Side-chain replacements in a minibinder against a DUF433 domain-containing protein

Target, a DUF433 domain-containing protein: METITNEQLYSEIETIKREVRQLRETVTQYQVAPVVHPYIIRVEGVQGGEPITRNSYISVRTIVEQTRLGVTPDEFVKGHPPMALAEYYDALSYYHDHTDEMEKIIQGHRDALVEVIEISKRFAKPKA

Starting binder: QRRRRRRRNRELKLLAARDLAYKILRFYRELKESGEFSDEELEEIFMQFVQGLRQFLRRYFYF

In silico complex, binder last:
């Protein structure tokens, strides 16, 4: 029966140290990883897959854009039952964590109206 | 106060129009990519959607 050399034992100890360290880091991630934006989901086929509120299915984009126009949180929530203020503020929080993504979505909707108008002008012109 | 409220209402209706336009474009592109329609048929379908958008805008927008 072969005995383990000192080099083999050292190597196995170092492997175990690495595995313990990796497990420790993984457990730490579970313990300090909070639920982020609990009211914001994406549902395939709903609002083109945009981020939406879980209980009222209102897009984060809509909340952000109406807030920019001066619609207050209470006004917005009152107009969109069953939405609660918690969903409204979670949507704003999501926006601030995902600003680049959300600004692209907002710009795409701005561009869409312009494009519809431009296409309709082409189709309305007489064919020569 | 009254001017601010009217301006806000117009901008809110513009946001709704942008949402409708986005849906029109997405549906139009899906139809075009399906290959089931001629260019002339696609044009007619698109212009029917645009007519609906124009009626929505007329009902809610005055400029």
């Amino acid at each position: 029966m072969e005995t383990i050399t000192n080099e083999q034992l050292y190597s196995e100890i170092e492997t175990i140290k690495r595995e313990v360290r990796q497990l420790r880091e993984t457990v730490t991630q579970y313990q300090v990883a909070p639920v982020v934006h609990p009211y914001i989901i994406r549902v395939e086929g709903v609002q083109g897959g945009e981020p939406i509120t879980r209980n009222s299915y209102i897009s984060v984009r809509t909340i952000v854009e109406q807030t920019r126009l001066g619609v207050t949180p209470d006004e917005f929530v009152k107009g969109h039952p069953p939405m609660a203020l918690a969903e409204y503020y979670d949507a704003l929080s999501y926006y601030h964590d995902h600003t680049d993504e959300m600004e692209k979505i907002i710009q795409g909707h701005r561009d869409a109206l312009v494009e519809v108008i431009e296409i309709s002008k082409r189709f309305a012109k007489p064919k020569a | 106060q009254r001017r601010r409220r009217r301006r806000r209402n117009r901008e809110l209706k513009l946001l709704a129009a942008r949402d409708l336009a986005y849906k029109i474009l997405r549906f139009y592109r899906e139809l075009k990519e399906s290959g089931e329609f001629s260019d002339e048929e696609l044009e007619e379908i698109f212009m029917q959607f645009v007519q609906g958008l124009r009626q929505f805008l007329r009902r809610y927008f005055y400029f």

All structures and effects on binding described here are computed rather than measured, and reflect how a structure prediction model judges the interface.

1. With V50→L and L53→K, binding is predicted to be far worse than that of the starting binder, which is the baseline until a mutant surpasses it. Both replacements lie in helix 2. L50 keeps valine's contact with target S120 and reaches V116, but binder F46 loses V116. K53 gives up leucine's faint touch on target L113 and V116. Crowding at 50 or a charge beside these nonpolar residues could be responsible.

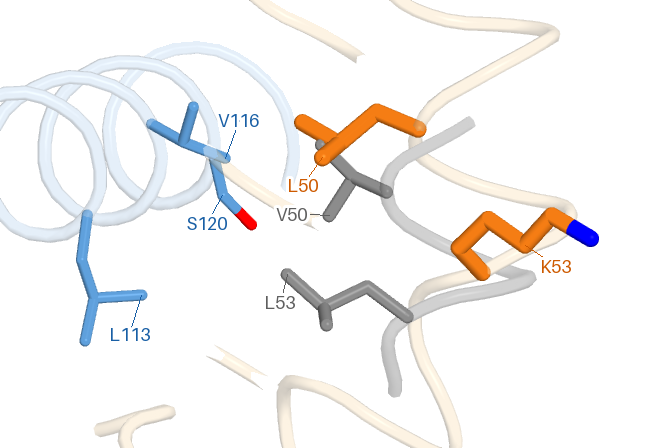
V50→L and L53→K beside target L113, V116 and S120, with old side chains gray, new ones orange and target residues blue. In every panel, a dashed line is a polar contact in that particular model; some don't hold up in repeat predictions, and the text doesn't count them.

2. If the mutant with L12→I and R54→M is tested, it should come out about level with the baseline, which stays in place. In helix 1, L12 lies against target Q66, L69 and V71, whereas I12 keeps only Q66. In helix 2, M54 grazes target I117, where arginine has no steady partner. Binder R18 also loses its salt bridge to target E65, so that pairing may be dispensable.

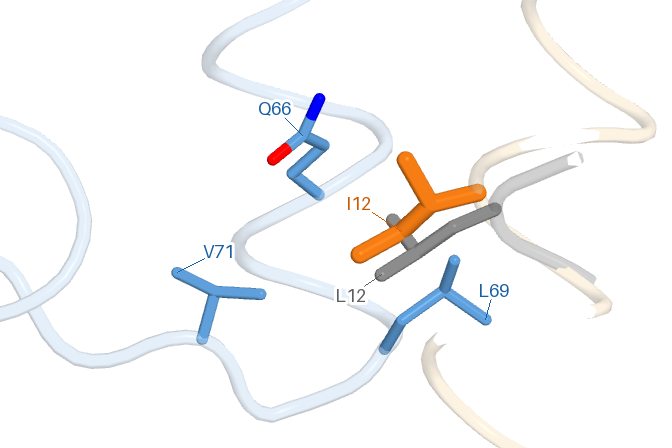
L12→I beside target Q66, L69 and V71.

3. Combining L12→E with M47→R is predicted to strongly disfavor complex formation. E12 loses target V71 and puts a carboxylate against Q66 and L69, probably at a cost in desolvation. In helix 2, R47 trades methionine's packing against target S120 and F123 for a hydrogen bond to the F123 backbone. Binder R18 and V50 also lose target E65 and S120, respectively.

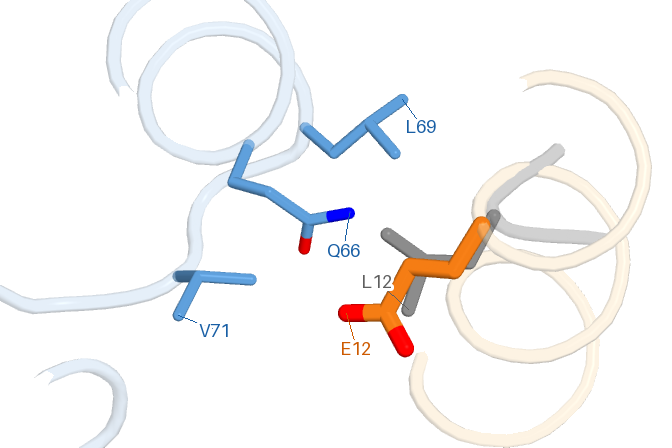
L12→E with target Q66, L69 and V71.

4. Following A21→V and R29→Q, both in helix 1, predicted binding is sharply reduced. In the baseline, A21 nestles among target A112, L113 and V116, and R29 pairs with target E115. The mutant cannot be placed reliably, so its contacts are unknown. Branched valine may be too large for alanine's niche, while neutral glutamine cannot form a salt bridge.

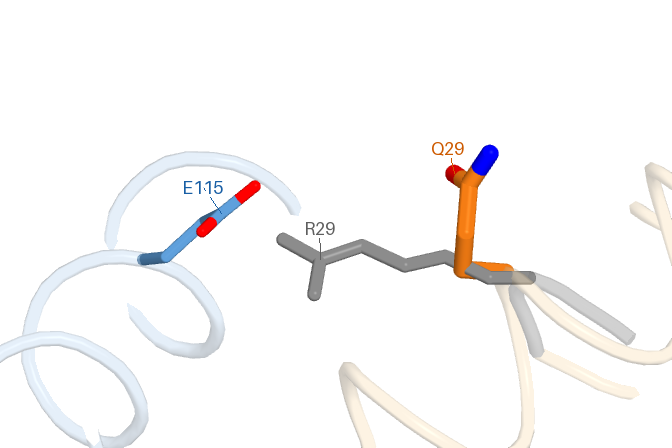
R29→Q near target E115, superimposed on the baseline pose.

5. Modelled binding after L25→Q, E43→N and L53→G is far worse than the baseline's, and no dependable arrangement emerges. Baseline L25, in helix 1, covers target A112, E115 and V116, while E43, in helix 2, rests on target F123. Glutamine makes a nonpolar contact residue polar, asparagine shortens the reach at 43, and glycine tends to weaken helices. Any of these could contribute.

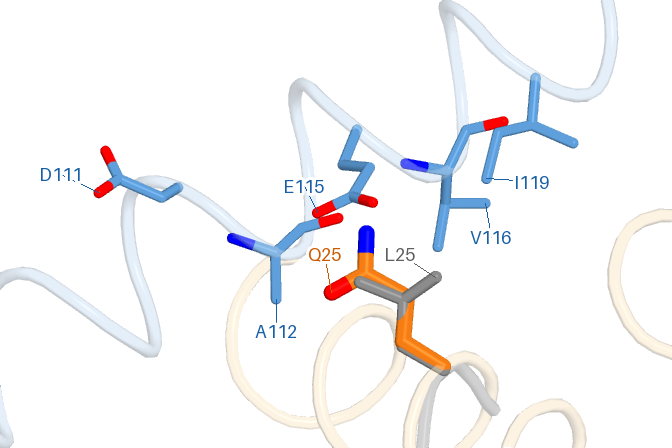
L25→Q on the baseline pose, with target A112, E115, V116 and I119.

6. A mutant carrying R8→H and L25→F is expected to fall far behind the baseline. R8, in helix 1, lies along target L69 and V71, hydrogen-bonds to the G70 backbone and forms a salt bridge with E75. Shorter, mostly neutral histidine is unlikely to do all this, and a rigid ring may fit poorly at 25. The mutant's placement is too uncertain to check either idea.

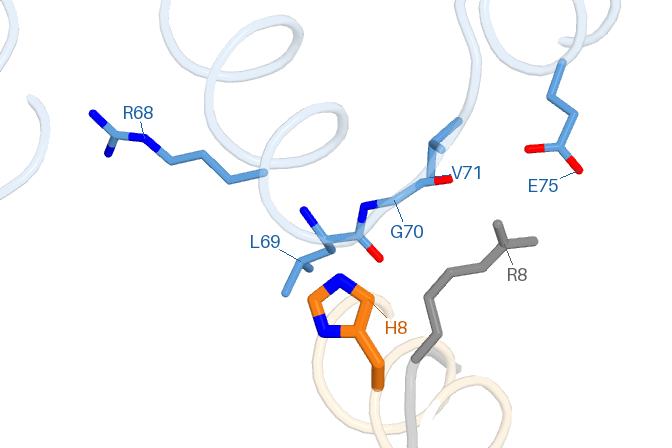
R8→H on the baseline pose, with target L69, G70, V71 and E75.

7. Together, L12→F and L25→Y are computed to weigh heavily against complex formation. Both put aromatic rings where helix 1 leucines meet the target, one at Q66, L69 and V71, the other at A112, E115 and V116. No trustworthy binding geometry results. As in mutant 6, excess bulk at 25 is a plausible cause, though it is not isolated.

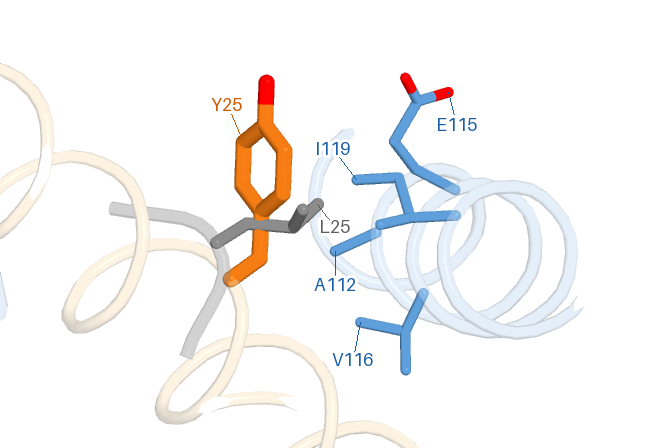
L25→Y beside target A112, E115, V116 and I119.

8. After E43→M, F46→Y and M47→I, predicted binding is greatly reduced, with no well-defined complex. All three original helix 2 residues touch target F123, and F46 also spans target V116, I119 and S120. A hydroxyl at 46 or a β-branch at 47 might disturb this largely nonpolar cluster, but their effects cannot be separated from the change at 43.

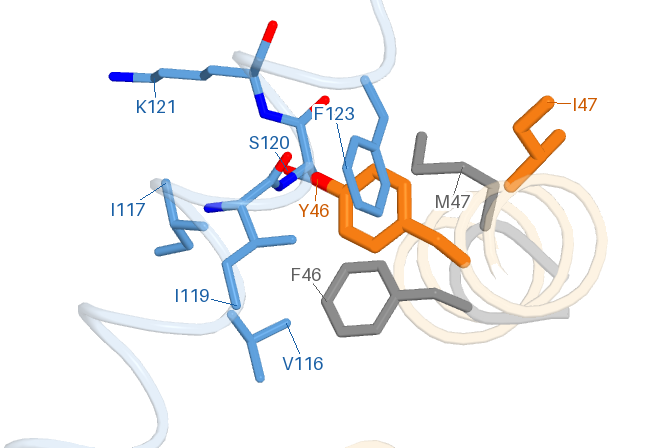
F46→Y and M47→I on the baseline pose, with target V116, I119, S120 and F123.

9. Binding with L15→A and L25→M is predicted to be worse than the baseline's. A15, in helix 1, loses leucine's contacts with target E65 and L69. Flexible M25 keeps target A112, E115 and V116 and adds I119. Binder I24 gains target V116, while binder R18 loses its salt bridge. Since packing at 25 survives, the truncation at 15 seems the likelier liability.

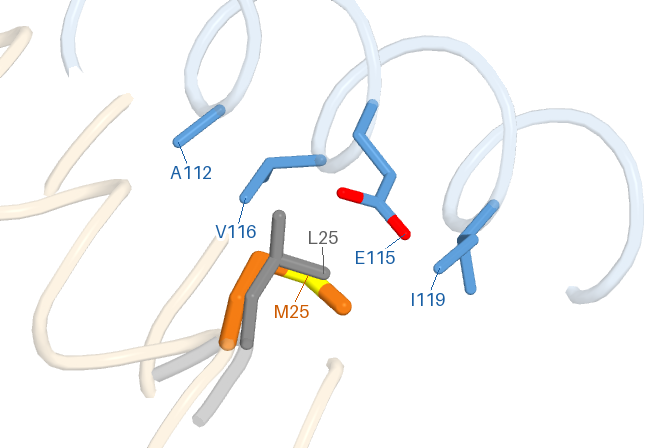
L25→M with target A112, E115, V116 and I119.

10. If tested, Y28→F with V50→A is expected to finish far behind the baseline. Position 28, in helix 1, loses a glancing contact with target F123, and A50 no longer reaches target S120. Binder F46 also parts from target V116 and S120, and binder R29 from target E115. Trimming these side chains may loosen the seating of both helices.

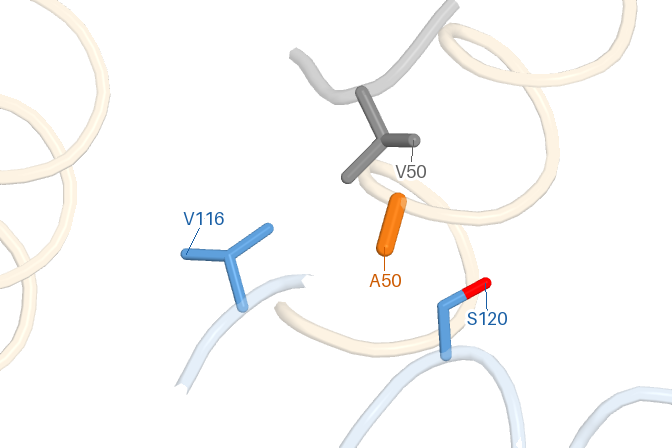
V50→A near target V116 and S120.

11. The pair L12→F and E43→M likely disfavors complex formation, by the model's estimate. Each new residue keeps its predecessor's target partners: Q66, L69 and V71 for position 12, and F123 for 43. The cost may fall on neighbors, since binder R8 loses target L69 and binder F46 loses target S120 and F123. New contacts from binder A17 to target L113 and binder V50 to target V116 apparently do not compensate.

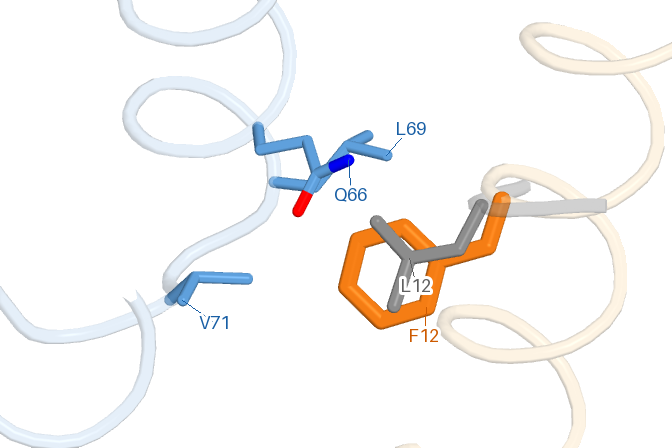
L12→F beside target Q66, L69 and V71.

12. Following D19→E, A21→L and R54→I, computed binding drops steeply, and the binder has no reliable position. Baseline D19, in helix 1, forms a salt bridge with target R61; glutamate keeps the charge but lengthens the reach. R54 has no steady contact to lose. As in mutant 4, overfilling the space among target A112, L113 and V116 is a reasonable suspicion.

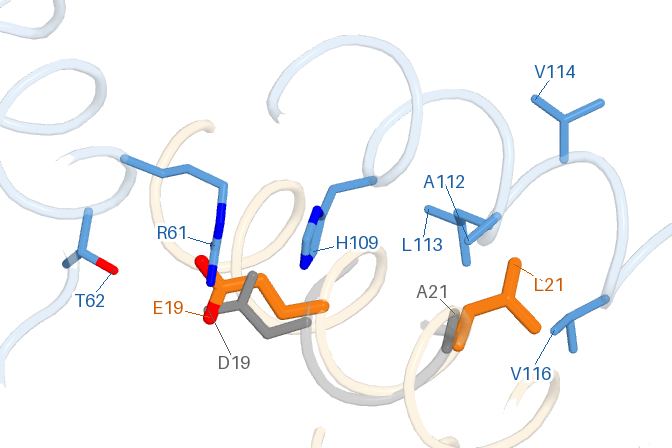
A21→L and D19→E on the baseline pose, with target R61, A112, L113 and V116.

13. With L12→I, R18→E and Q51→R, predicted binding is better than the baseline's, and all three are carried forward. In helix 1, E18 retains arginine's packing against target H109, R110 and L113. The reversal removes a like-charge encounter with target R110 but creates one with E65, the former salt-bridge partner. Relief near R110 may matter more, although the contacts do not settle this. I12 again touches only target Q66, and position 51, in helix 2, has no steady partner before or after.

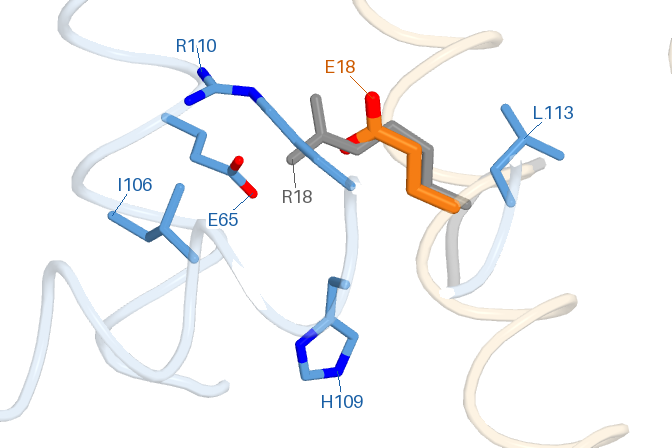
R18→E among target E65, H109, R110 and L113.

14. The mutant with Y22→A and M47→E is expected to trail the new baseline by a wide margin. Y22, in helix 1, spreads over target G108, H109 and A112, whereas alanine reaches only H109. E47 keeps target F123, but both it and binder F46 lose target S120. Binder V50 and L53 gain target V116, and binder R54 hydrogen-bonds to S120, yet these gains may not offset the missing ring.

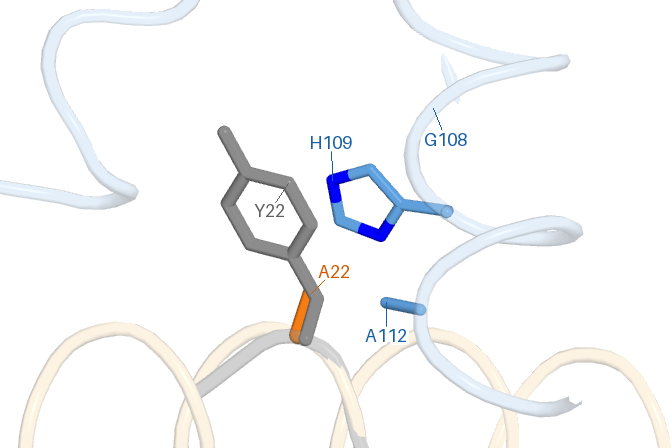
Y22→A beside target G108, H109 and A112.

15. M47→E with R54→M is predicted to favor complex formation, and this mutant becomes the baseline. E47 again keeps target F123 and loses S120, but M54 now settles against target I117 and S120. Binder E43 gains a salt bridge to target R122, and binder A17 and V50 gain target L113 and V116, respectively. Binder R29 releases target E115, and binder F46 releases target V116 and S120. Because R54→M brings no net gain in mutant 2, any benefit seems to depend on context. The presence of E47 here also points to Y22→A as the main liability in mutant 14.

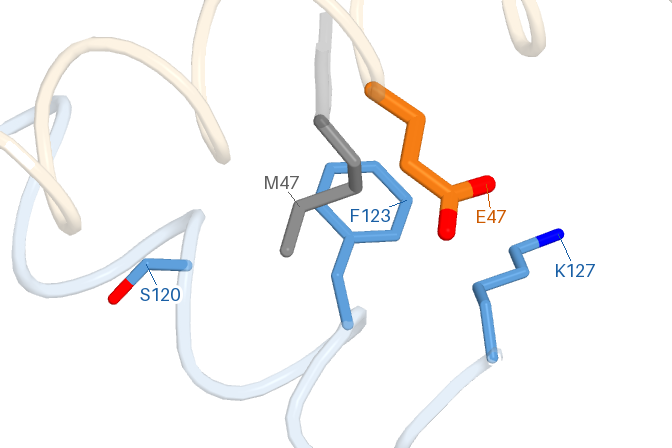
M47→E with target S120, F123 and K127.

16. After A21→Y and R26→Y, modelled binding is much reduced, and the complex has no dependable geometry. Baseline R26, in helix 1, leans on target G48, a contact tyrosine might not reproduce. Tyrosine is also far larger than A21. Valine, leucine and tyrosine at 21 all accompany the same outcome, suggesting a tight size limit, although none is tried alone.

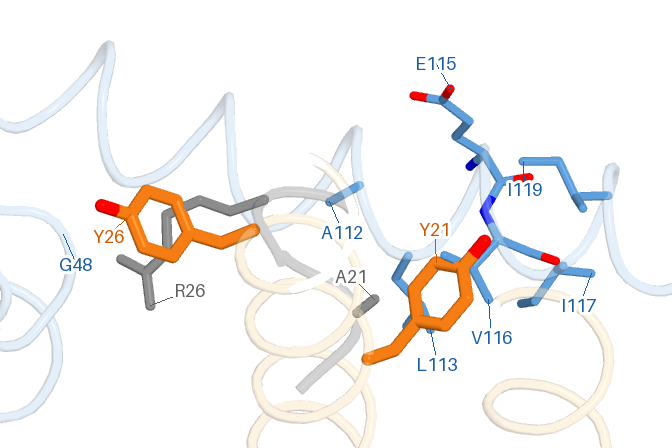
A21→Y and R26→Y on the baseline pose, with target G48, A112, L113 and V116.

17. Binding after F46→L and F61→V, both in helix 2, is computed to be better than the baseline's, and both are kept. L46 holds target I119 but gives up F123, while binder E47 gains packing against target K127. Neither residue at 61 steadily touches the target. A smaller side chain at 46 may let the helix settle differently, but the contacts offer only a partial explanation.

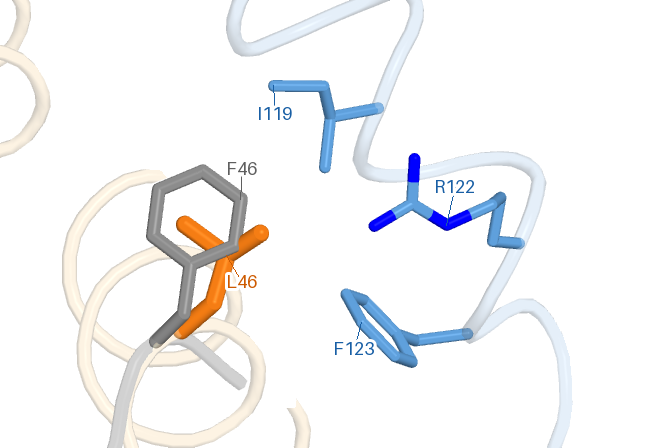
F46→L beside target I119, R122 and F123.

18. A test of A17→D with E47→F is expected to place the mutant behind the baseline. In helix 1, alanine's contact with target L113 dwindles to a graze with charged aspartate. F47 keeps target F123 but forfeits glutamate's packing and salt bridge with K127. Binder R51 loses a hydrogen bond it has by now acquired to the target F123 backbone, and binder V50 shifts from target V116 and F123 to I119. Either replacement could account for the decline.

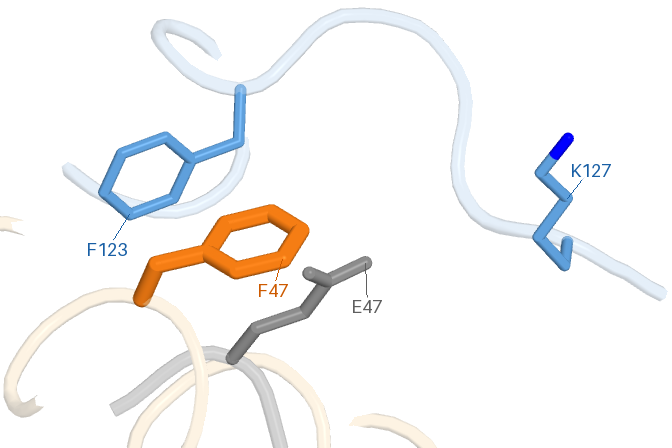
E47→F with target F123 and K127.

19. Following R29→P and L46→Y, predicted binding is reduced. Position 29 has no steady target contact before or after, and Y46 meets target I119 just as leucine does. The losses lie elsewhere: binder Y22 leaves target G108, and binder E43 loses its salt bridge to target R122. Proline may distort helix 1, or the larger ring may shift helix 2.

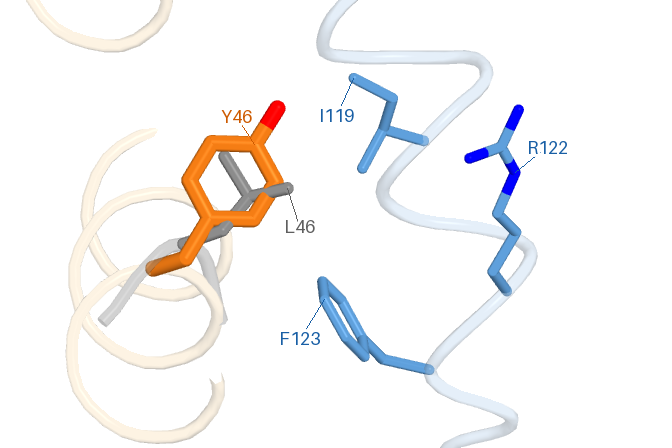
L46→Y beside target I119, R122 and F123.

The best design is mutant 17, which carries L12→I, R18→E, F46→L, M47→E, Q51→R, R54→M and F61→V. Its interface is modelled with confidence, and it is predicted to bind far better than the starting binder.

Final binder: QRRRRRRRNREIKLLAAEDLAYKILRFYRELKESGEFSDEELEEILEQFVRGLMQFLRRYVYF

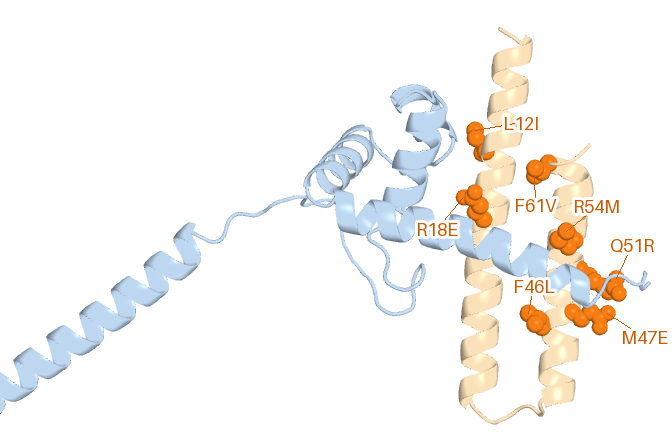
The whole final complex, with the target pale blue, the binder pale orange and side chains that differ from the start as orange spheres.

The predictions favor a binder whose two helices lay nonpolar side chains along the target helix from G108 to R122, with charged partners around them. Since every mutant combines replacements, preferences at single positions remain inferences. On binder helix 1, the favored core has small A21 against target A112, L113 and V116, aromatic Y22 over target G108 and H109, aliphatic L25 beside them, and A17 on target L113. Binder R8, L15 and an aliphatic residue at 12 cover the target patch from E65 to E75. Binder D19 pairs with target R61, and glutamate is accepted at 18, near target R110.

On helix 2, the predictions favor moderate nonpolar side chains: L46 on target I119, V50 on target V116, S120 and F123, and M54 on target I117 and S120. Binder E43 and E47 pair with target R122 and K127, respectively, while binder R51 hydrogen-bonds to the target backbone at F123 and K125.

The changes to avoid, on these predictions, are enlarging binder position 21, placing aromatic or polar residues at 25, shortening 8, 15, 22 or 50, putting a charge or ring at 12 or tyrosine at 46, and introducing glycine or proline into the helices.